Mutations in a minibinder against an actinomycete SET domain-containing protein

The binder covered a surface made of loops, flanking strands and short helical stretches on a SET domain-containing protein from Actinomycetes. This surface combined several arginines with polar and hydrophobic side chains. All structures and changes in binding described here came from computation, and none was measured.

Target sequence, possibly a single domain: MRGGLGDEVHANGVRIVMDRDKGRCVVSARRFAPGETVVAGDVERAVPIRTNHSFQVGWDTHVDLTTPARDINHSCEPNTGIRDNDRGGFDFVALREIFPSEEITWDYETSEYVSIAVSRCLCGENRCRSAIRGFKYRQEDETWQPTHLAGYLREEYDAVSTAREASGAGRHPVAREV

Starting 69-residue binder: MYQGFFTWEEEEELIEVIKEALEEGSSEDARAAARKFLEKYAEENGDLDDEDDFEYYSHYIDMVVEQLQ

Predicted structure:
């Protein structure tokens, strides 16, 4: 017996469960509406080096978030998106209705510039990208239009998107009419 | 957040092994100490025998050592 206490954490209607292949998973214990904050990720500590479990919140800034945020796994088709909060961390906001027993997930490529956290993607989604390399490489997909992105990445994303539109609009020659 | 073999507690232990080895010796000593940690973990858990997993953790160790120097 492990002291008679549960191994789960219940914060705002989520709990931590163990999966054989993924380790700790955060799962919903209630319904969440679109736009609802599912997990508020507070900074537990700034870390001097990045690790597989740290969160990149700035170009040179990595933090450990509090439980349960620190245990939320990656999905290529996630049910939450991140939003910078005023405490230096991320809130995890429902992108759609989330039902009890669904795993809470987010896309690591929306915060990690170059990702090291996923050796092999286990999200199981139909559009799984398999290799999760980070925002730097994810933005090579011109169809990618993230609505939820770490604040430190927004300016780069907007600049690349704008340049791509200008190039497309200004470079299509009318010479094809011949 | 992580999809691999180590909990964040186990990762912390590995990083401390690397830190201590770097304080006492070279980066080669630290990589050797980290490899020994991985071998012990694999023996105890029956994991880390896939070529892709081995290559991943070798790169991970290099990344940690680089950041600590």

Helices 1 and 3 of the binder formed the initial interface. In helix 1, W8 lay against target H53 and R70, E9 formed a salt bridge with target R24, and E11 hydrogen-bonded to target N52 and H53. Helix 3 ran along target I49, R50, N52 and I116. Each mutant was built on the best design so far and compared with it.

The binder with Y60F+Q67F was predicted to be a much weaker hit than the starting design. In helix 3, Y60 had rested on target N52, while Q67 had lain against target I49 and R50 and hydrogen-bonded to the R50 backbone. Phenylalanine cannot supply that bond, a possible cause, although the mutant could not be placed reliably on the target.

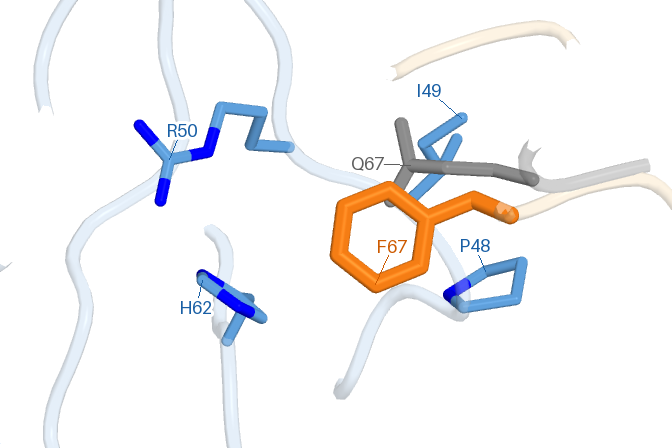
Q67F near target I49 and R50, with the old side chain in gray, the new one in orange and target residues in blue. Each close-up shows one of several predicted models, with close polar atoms joined by dashes; the description keeps to bonds found in a majority of the models.

E9Q+Y56R was a large predicted loss for binding, and its position on the target was also uncertain. Glutamine removed the charge that had paired with target R24. Y56 had hydrogen-bonded to target N52 and the I116 backbone, and an arginine there may have been unwelcome near target R120.

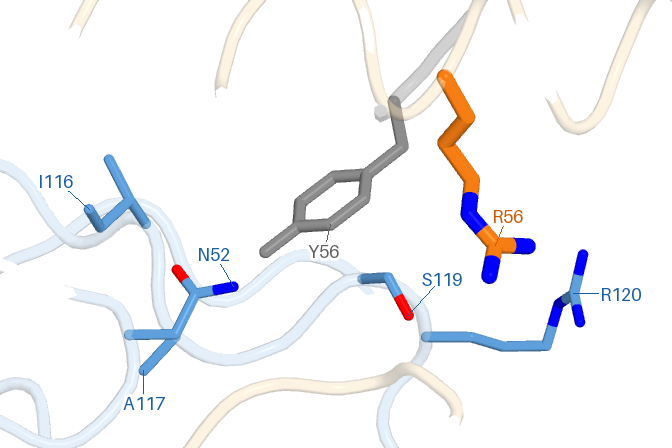
Y56R, laid onto the earlier design's pose, near target N52, I116 and R120.

The binder with M1P+Y2S+L22N was expected to bind less avidly than the starting design. In the N-terminal loop, P1 settled against target F55, W106 and Y108, and S2 formed a backbone hydrogen bond with target N52, where the original residues had only grazed the target. Binder position 22 made no lasting contact in either form. These contacts did not explain the decline.

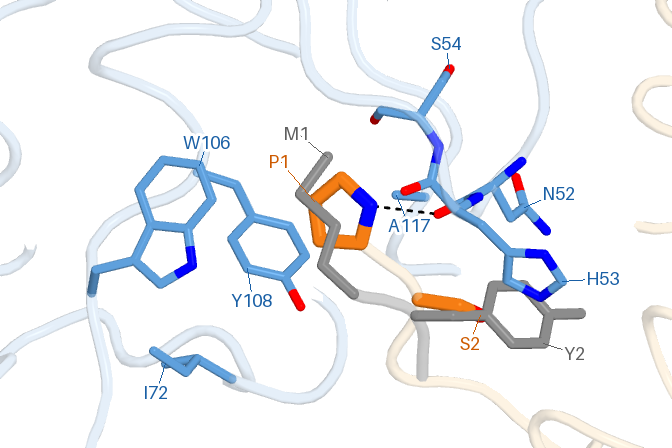
M1P+Y2S near target N52, W106 and Y108.

For Y2L+E11L, the computation gave much weaker binding and no dependable pose. Binder Y2 had made little contact, but E11 had hydrogen-bonded to target H53 and the N52 backbone. Leucine would leave those polar groups without their partner, the likelier cause.

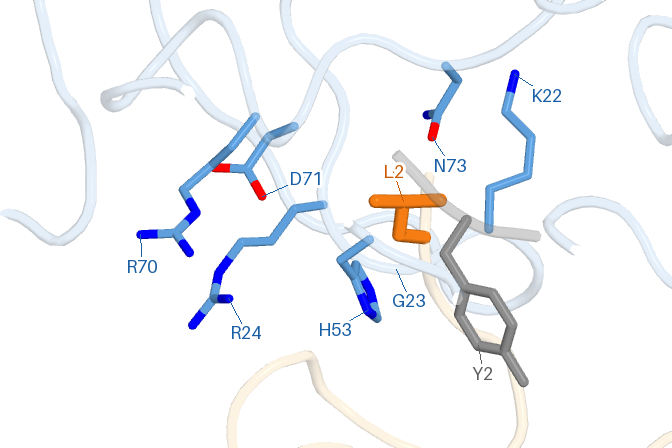
Y2L, laid onto the earlier design's pose, near target K22, H53 and N73.

The mutant E9K+E11D was classified as reducing predicted affinity. K9 lost the salt bridge with target R24. D11 kept the hydrogen bond to target H53 but, being shorter than glutamate, no longer engaged T51 or N52. New contacts from binder Y60 apparently did not compensate.

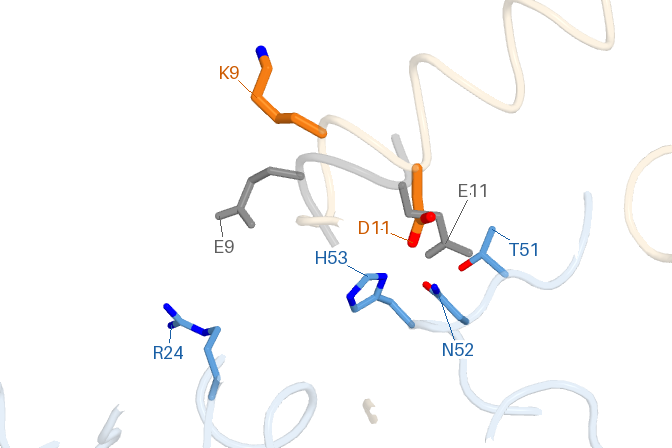
E9K+E11D near target R24, T51, N52 and H53.

The binder with E11R+E12N+L68M was a far weaker predicted hit, with no trustworthy placement. Binder E12 had only brushed target R45, and L68 had rested on target I49. Replacing E11 with a long cation may have disrupted the bonds to target N52 and H53. The starting design remained the best so far.

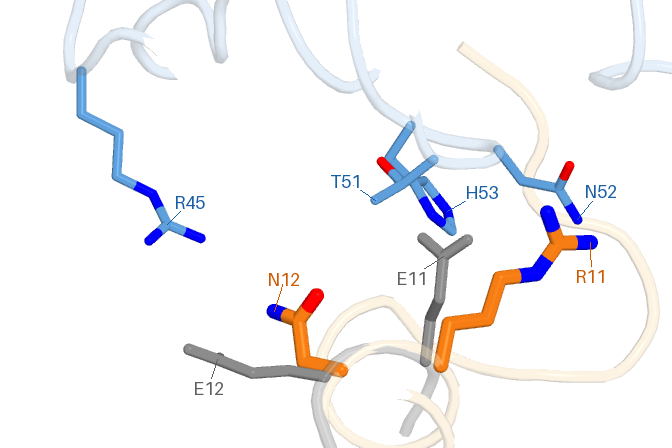
E11R+E12N, laid onto the earlier design's pose, near target R45, N52 and H53.

F5K+M63F was a predicted gain for binding and became the best design so far. In helix 3, F63 kept the methionine's contact with target I116 and added R50, whose long side chain suits packing against an aromatic ring. K5 only skimmed target R20 and D21, but nearby binder M1 gained a backbone hydrogen bond with target H53, and Q3 reached target K22 and L122. Either mutation could have contributed.

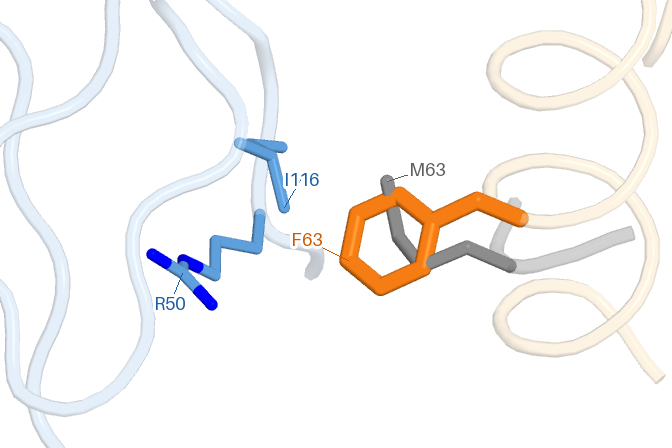
M63F beside target R50 and I116.

With Y2R+Q3I, the binder was expected to bind less avidly than the best design so far. Y2 had by then come to lie against target N52, H53 and A117, of which arginine retained only H53. I3 touched target N52 but lost the glutamine's hydrogen bonds to the backbone of target A117 and L122. The N-terminal loop thus appeared less well anchored.

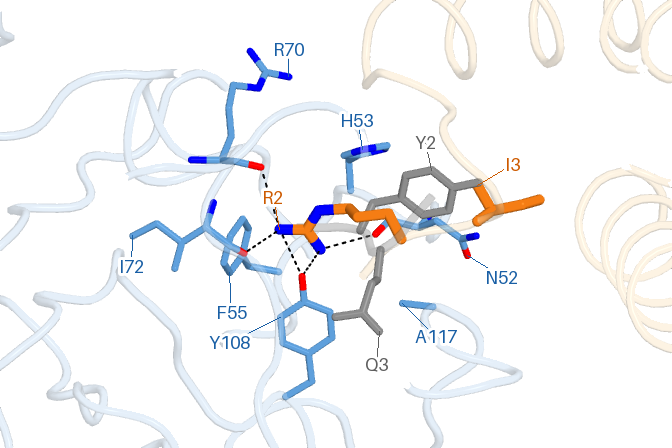
Y2R+Q3I near target N52, H53, Y108 and A117.

Computed binding for E9Q+Y56R+Q67R was much weaker, and no pose could be assigned with confidence. The mutant again gave up the salt bridge to target R24 and the tyrosine bonded to target N52, and it put an arginine where Q67 had met target R50. Added positive charge probably suited this arginine-rich surface poorly.

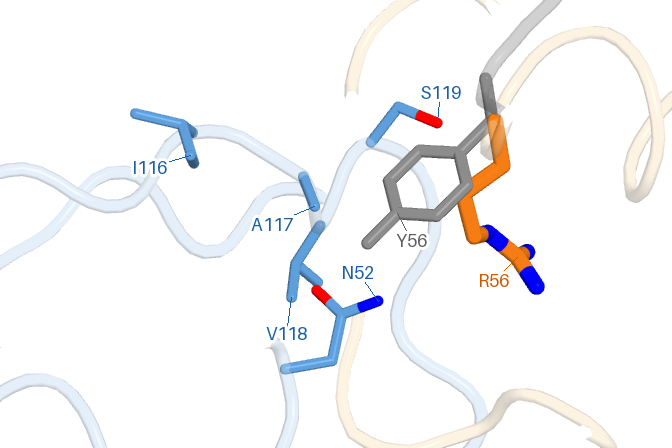
Y56R near target N52, I116 and S119.

The mutant E12F+V64F+L68Y was classed as strongly affinity-reducing in the prediction. F12 abandoned the salt bridge that E12 had formed with target R45. In helix 3, F64 reached target T51 and Y68 stayed on I49, but binder Y60 lost its contact with T51, suggesting that the larger rings crowded the site.

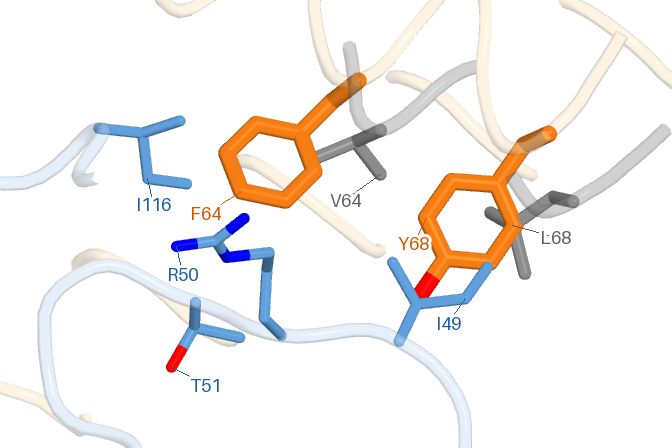
V64F+L68Y near target I49, R50 and T51.

The binder with M1P+E12Q was a stronger predicted hit and was carried forward. P1 lost the methionine's backbone hydrogen bonds but stayed against target F55, W106 and Y108. E12 had paired with target R45 while lying close to the like-charged target D64. Neutral Q12 hydrogen-bonded to R45, presumably without that repulsion, and binder W8 gained a hydrogen bond to D64. Because M1P had also appeared in a weaker mutant, its own contribution remained unclear.

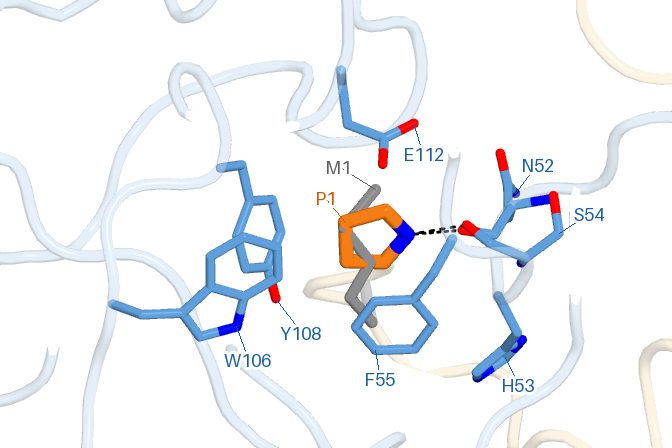
M1P near target F55, W106, Y108 and E112.

T7Q+L68Y was a large loss for computed binding. Q7 added a hydrogen bond to target R24, which threonine had merely touched, and Y68 maintained contact with target I49. Elsewhere, binder E9 and E10 lost salt bridges with target R70 and R2, respectively. Those losses may have mattered, and the recurrence of L68Y in a much weaker mutant cast suspicion on it.

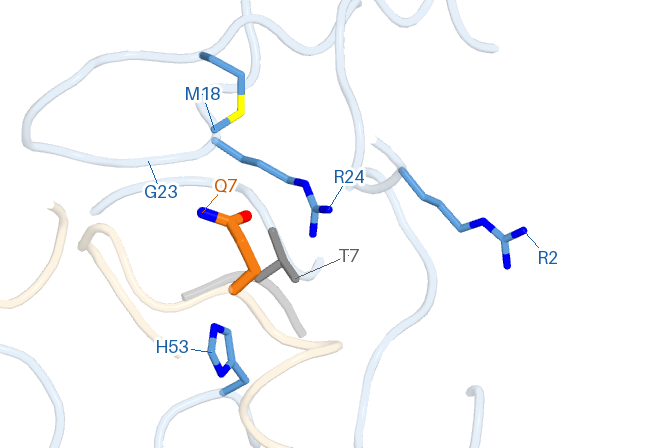
T7Q near target R2, R24 and H53.

The binder with Q3K+F6I+W8L was expected to bind far less avidly than the best design so far. K3 exchanged hydrogen bonds with target H74 and A117 for others with R24 and N73, and binder position 6 remained peripheral. L8 still lay against target H53, D64 and R70 but lost the tryptophan's hydrogen bonds to H53 and D64. Binder Y2 also lost contacts, so the effect probably extended beyond one site.

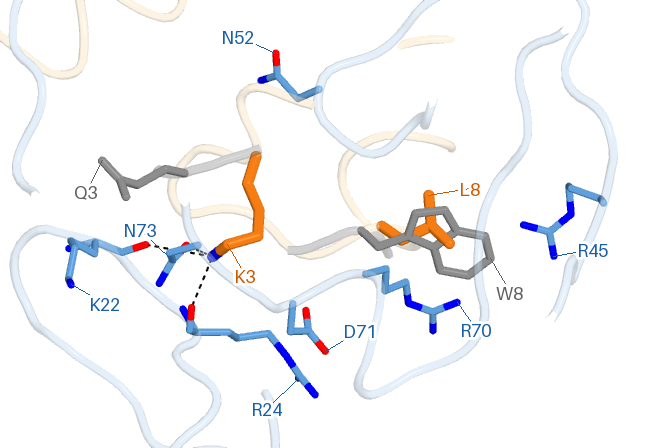
Q3K+W8L near target K22, R24, R70 and N73.

For Y2W+E9K, the computation again gave much weaker binding. W2 lay against target Y108 and I132 instead of H53 and A117. K9 made no persistent contact where glutamate had bridged target R24 and R70, consistent with a preference for negative charge at this position.

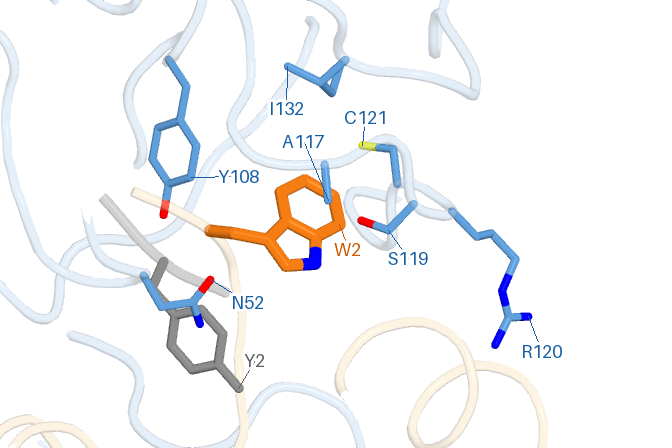
Y2W near target N52, Y108, A117 and I132.

The mutant Y60M+F63M fell in the affinity-reducing class by prediction. M60 still touched target N52 but lost the tyrosine's hydrogen bond to its backbone and the contact with T51. M63 kept target I116 and traded R50 for T51. Flexible chains seemed to cover this loop less well than the aromatic pair.

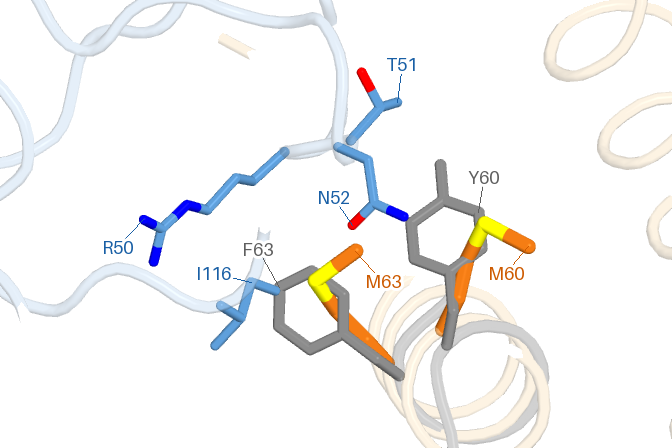
Y60M+F63M near target R50, T51, N52 and I116.

The binder with F6M+T7P+W8Y was predicted to be a stronger hit and became the best design so far. Y8 preserved the packing against target H53, D64 and R70 and the hydrogen bond to D64. M6 and P7 made only glancing contacts, while binder K5 gained a hydrogen bond to the target R20 backbone and packed against D21. Proline may have stiffened the entry to helix 1, but no mutation was tested alone.

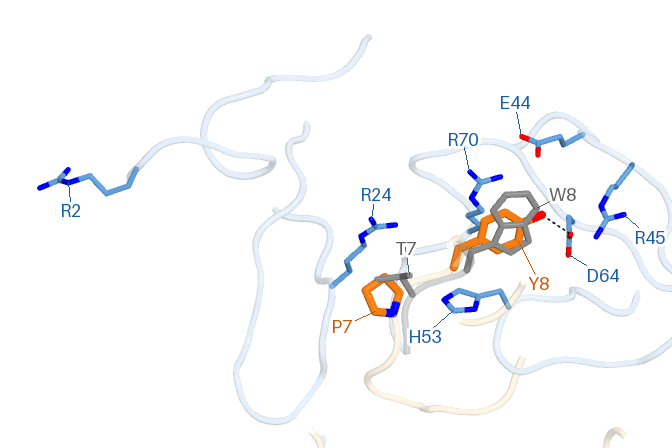
T7P+W8Y near target R24, H53, D64 and R70.

E11I+I15L was a large predicted loss for binding. L15 touched target T51 as isoleucine had. I11 rested on target H53 but could not reproduce the glutamate's hydrogen bonds to N52 and H53, which made it the more probable cause.

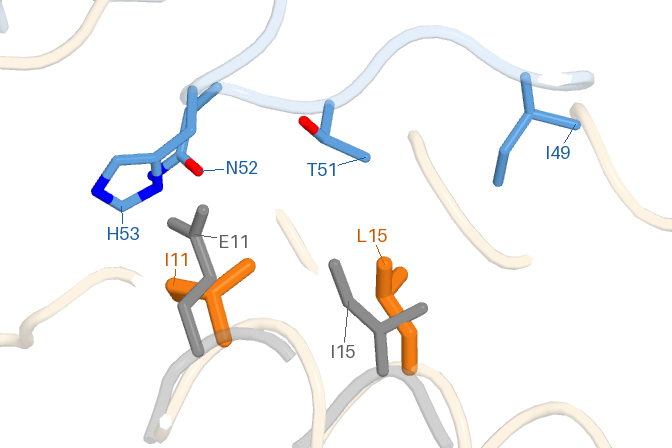
E11I+I15L near target T51, N52 and H53.

With P7K+Y8I, the binder was expected to bind much less avidly than the best design so far. K7 scarcely met the target, and I8 lost both the contact with target R70 and the hydrogen bond to D64. The binder shifted on the surface, and its E9 no longer paired with target R24. As with leucine, an aliphatic residue seemed a poor substitute for the ring at position 8.

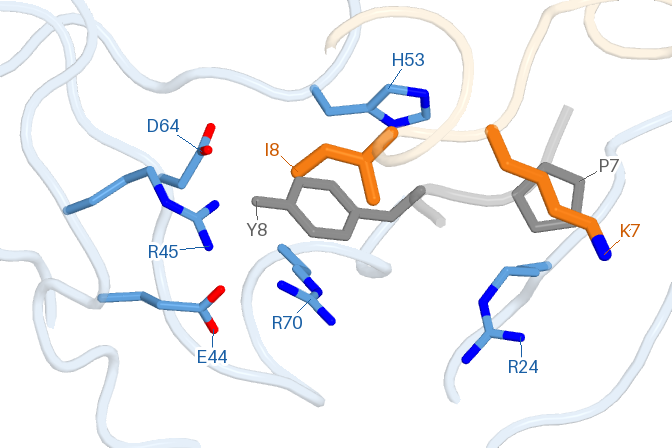
P7K+Y8I near target R24, H53, D64 and R70.

The best design overall carried M1P+F5K+F6M+T7P+W8Y+E12Q+M63F. It was predicted to bind far better than the starting design, with a confidently modelled interface.

Final sequence: PYQGKMPYEEEQELIEVIKEALEEGSSEDARAAARKFLEKYAEENGDLDDEDDFEYYSHYIDFVVEQLQ

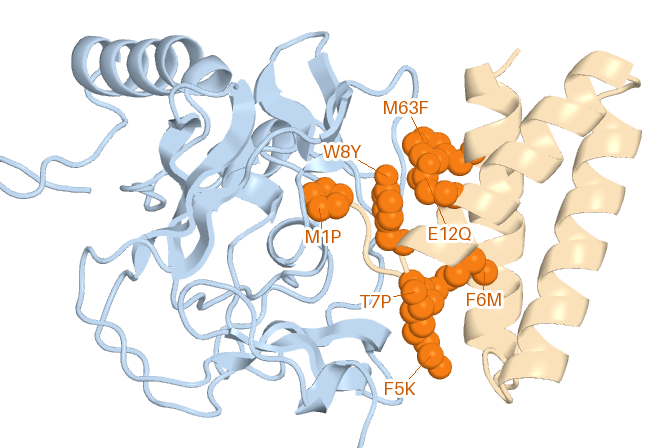
The final complex, with the target in pale blue, the binder in pale orange and side chains that differ from the start as orange spheres.

Although mutations were always tested in combination, the predictions favored a consistent set of features. In helix 1, these were a hydrogen-bonding aromatic at position 8 against target H53, D64 and R70, glutamate at 9 for target R24, glutamate at 11 for target N52 and H53, and a neutral amide at 12 for target R45. In helix 3, they were tyrosines at 56 and 60 bonded to target N52, phenylalanine at 63 on target R50 and I116, and glutamine at 67 for the R50 backbone. At the N-terminus, proline at 1 lay on the target's aromatic patch, tyrosine at 2 beside target N52, and lysine at 5 beside target D21. The predictions disfavored mutants that removed the glutamate at binder position 9 or 11, replaced Y2, made position 8 aliphatic, placed arginine at 56 or 67, or put tyrosine in place of L68.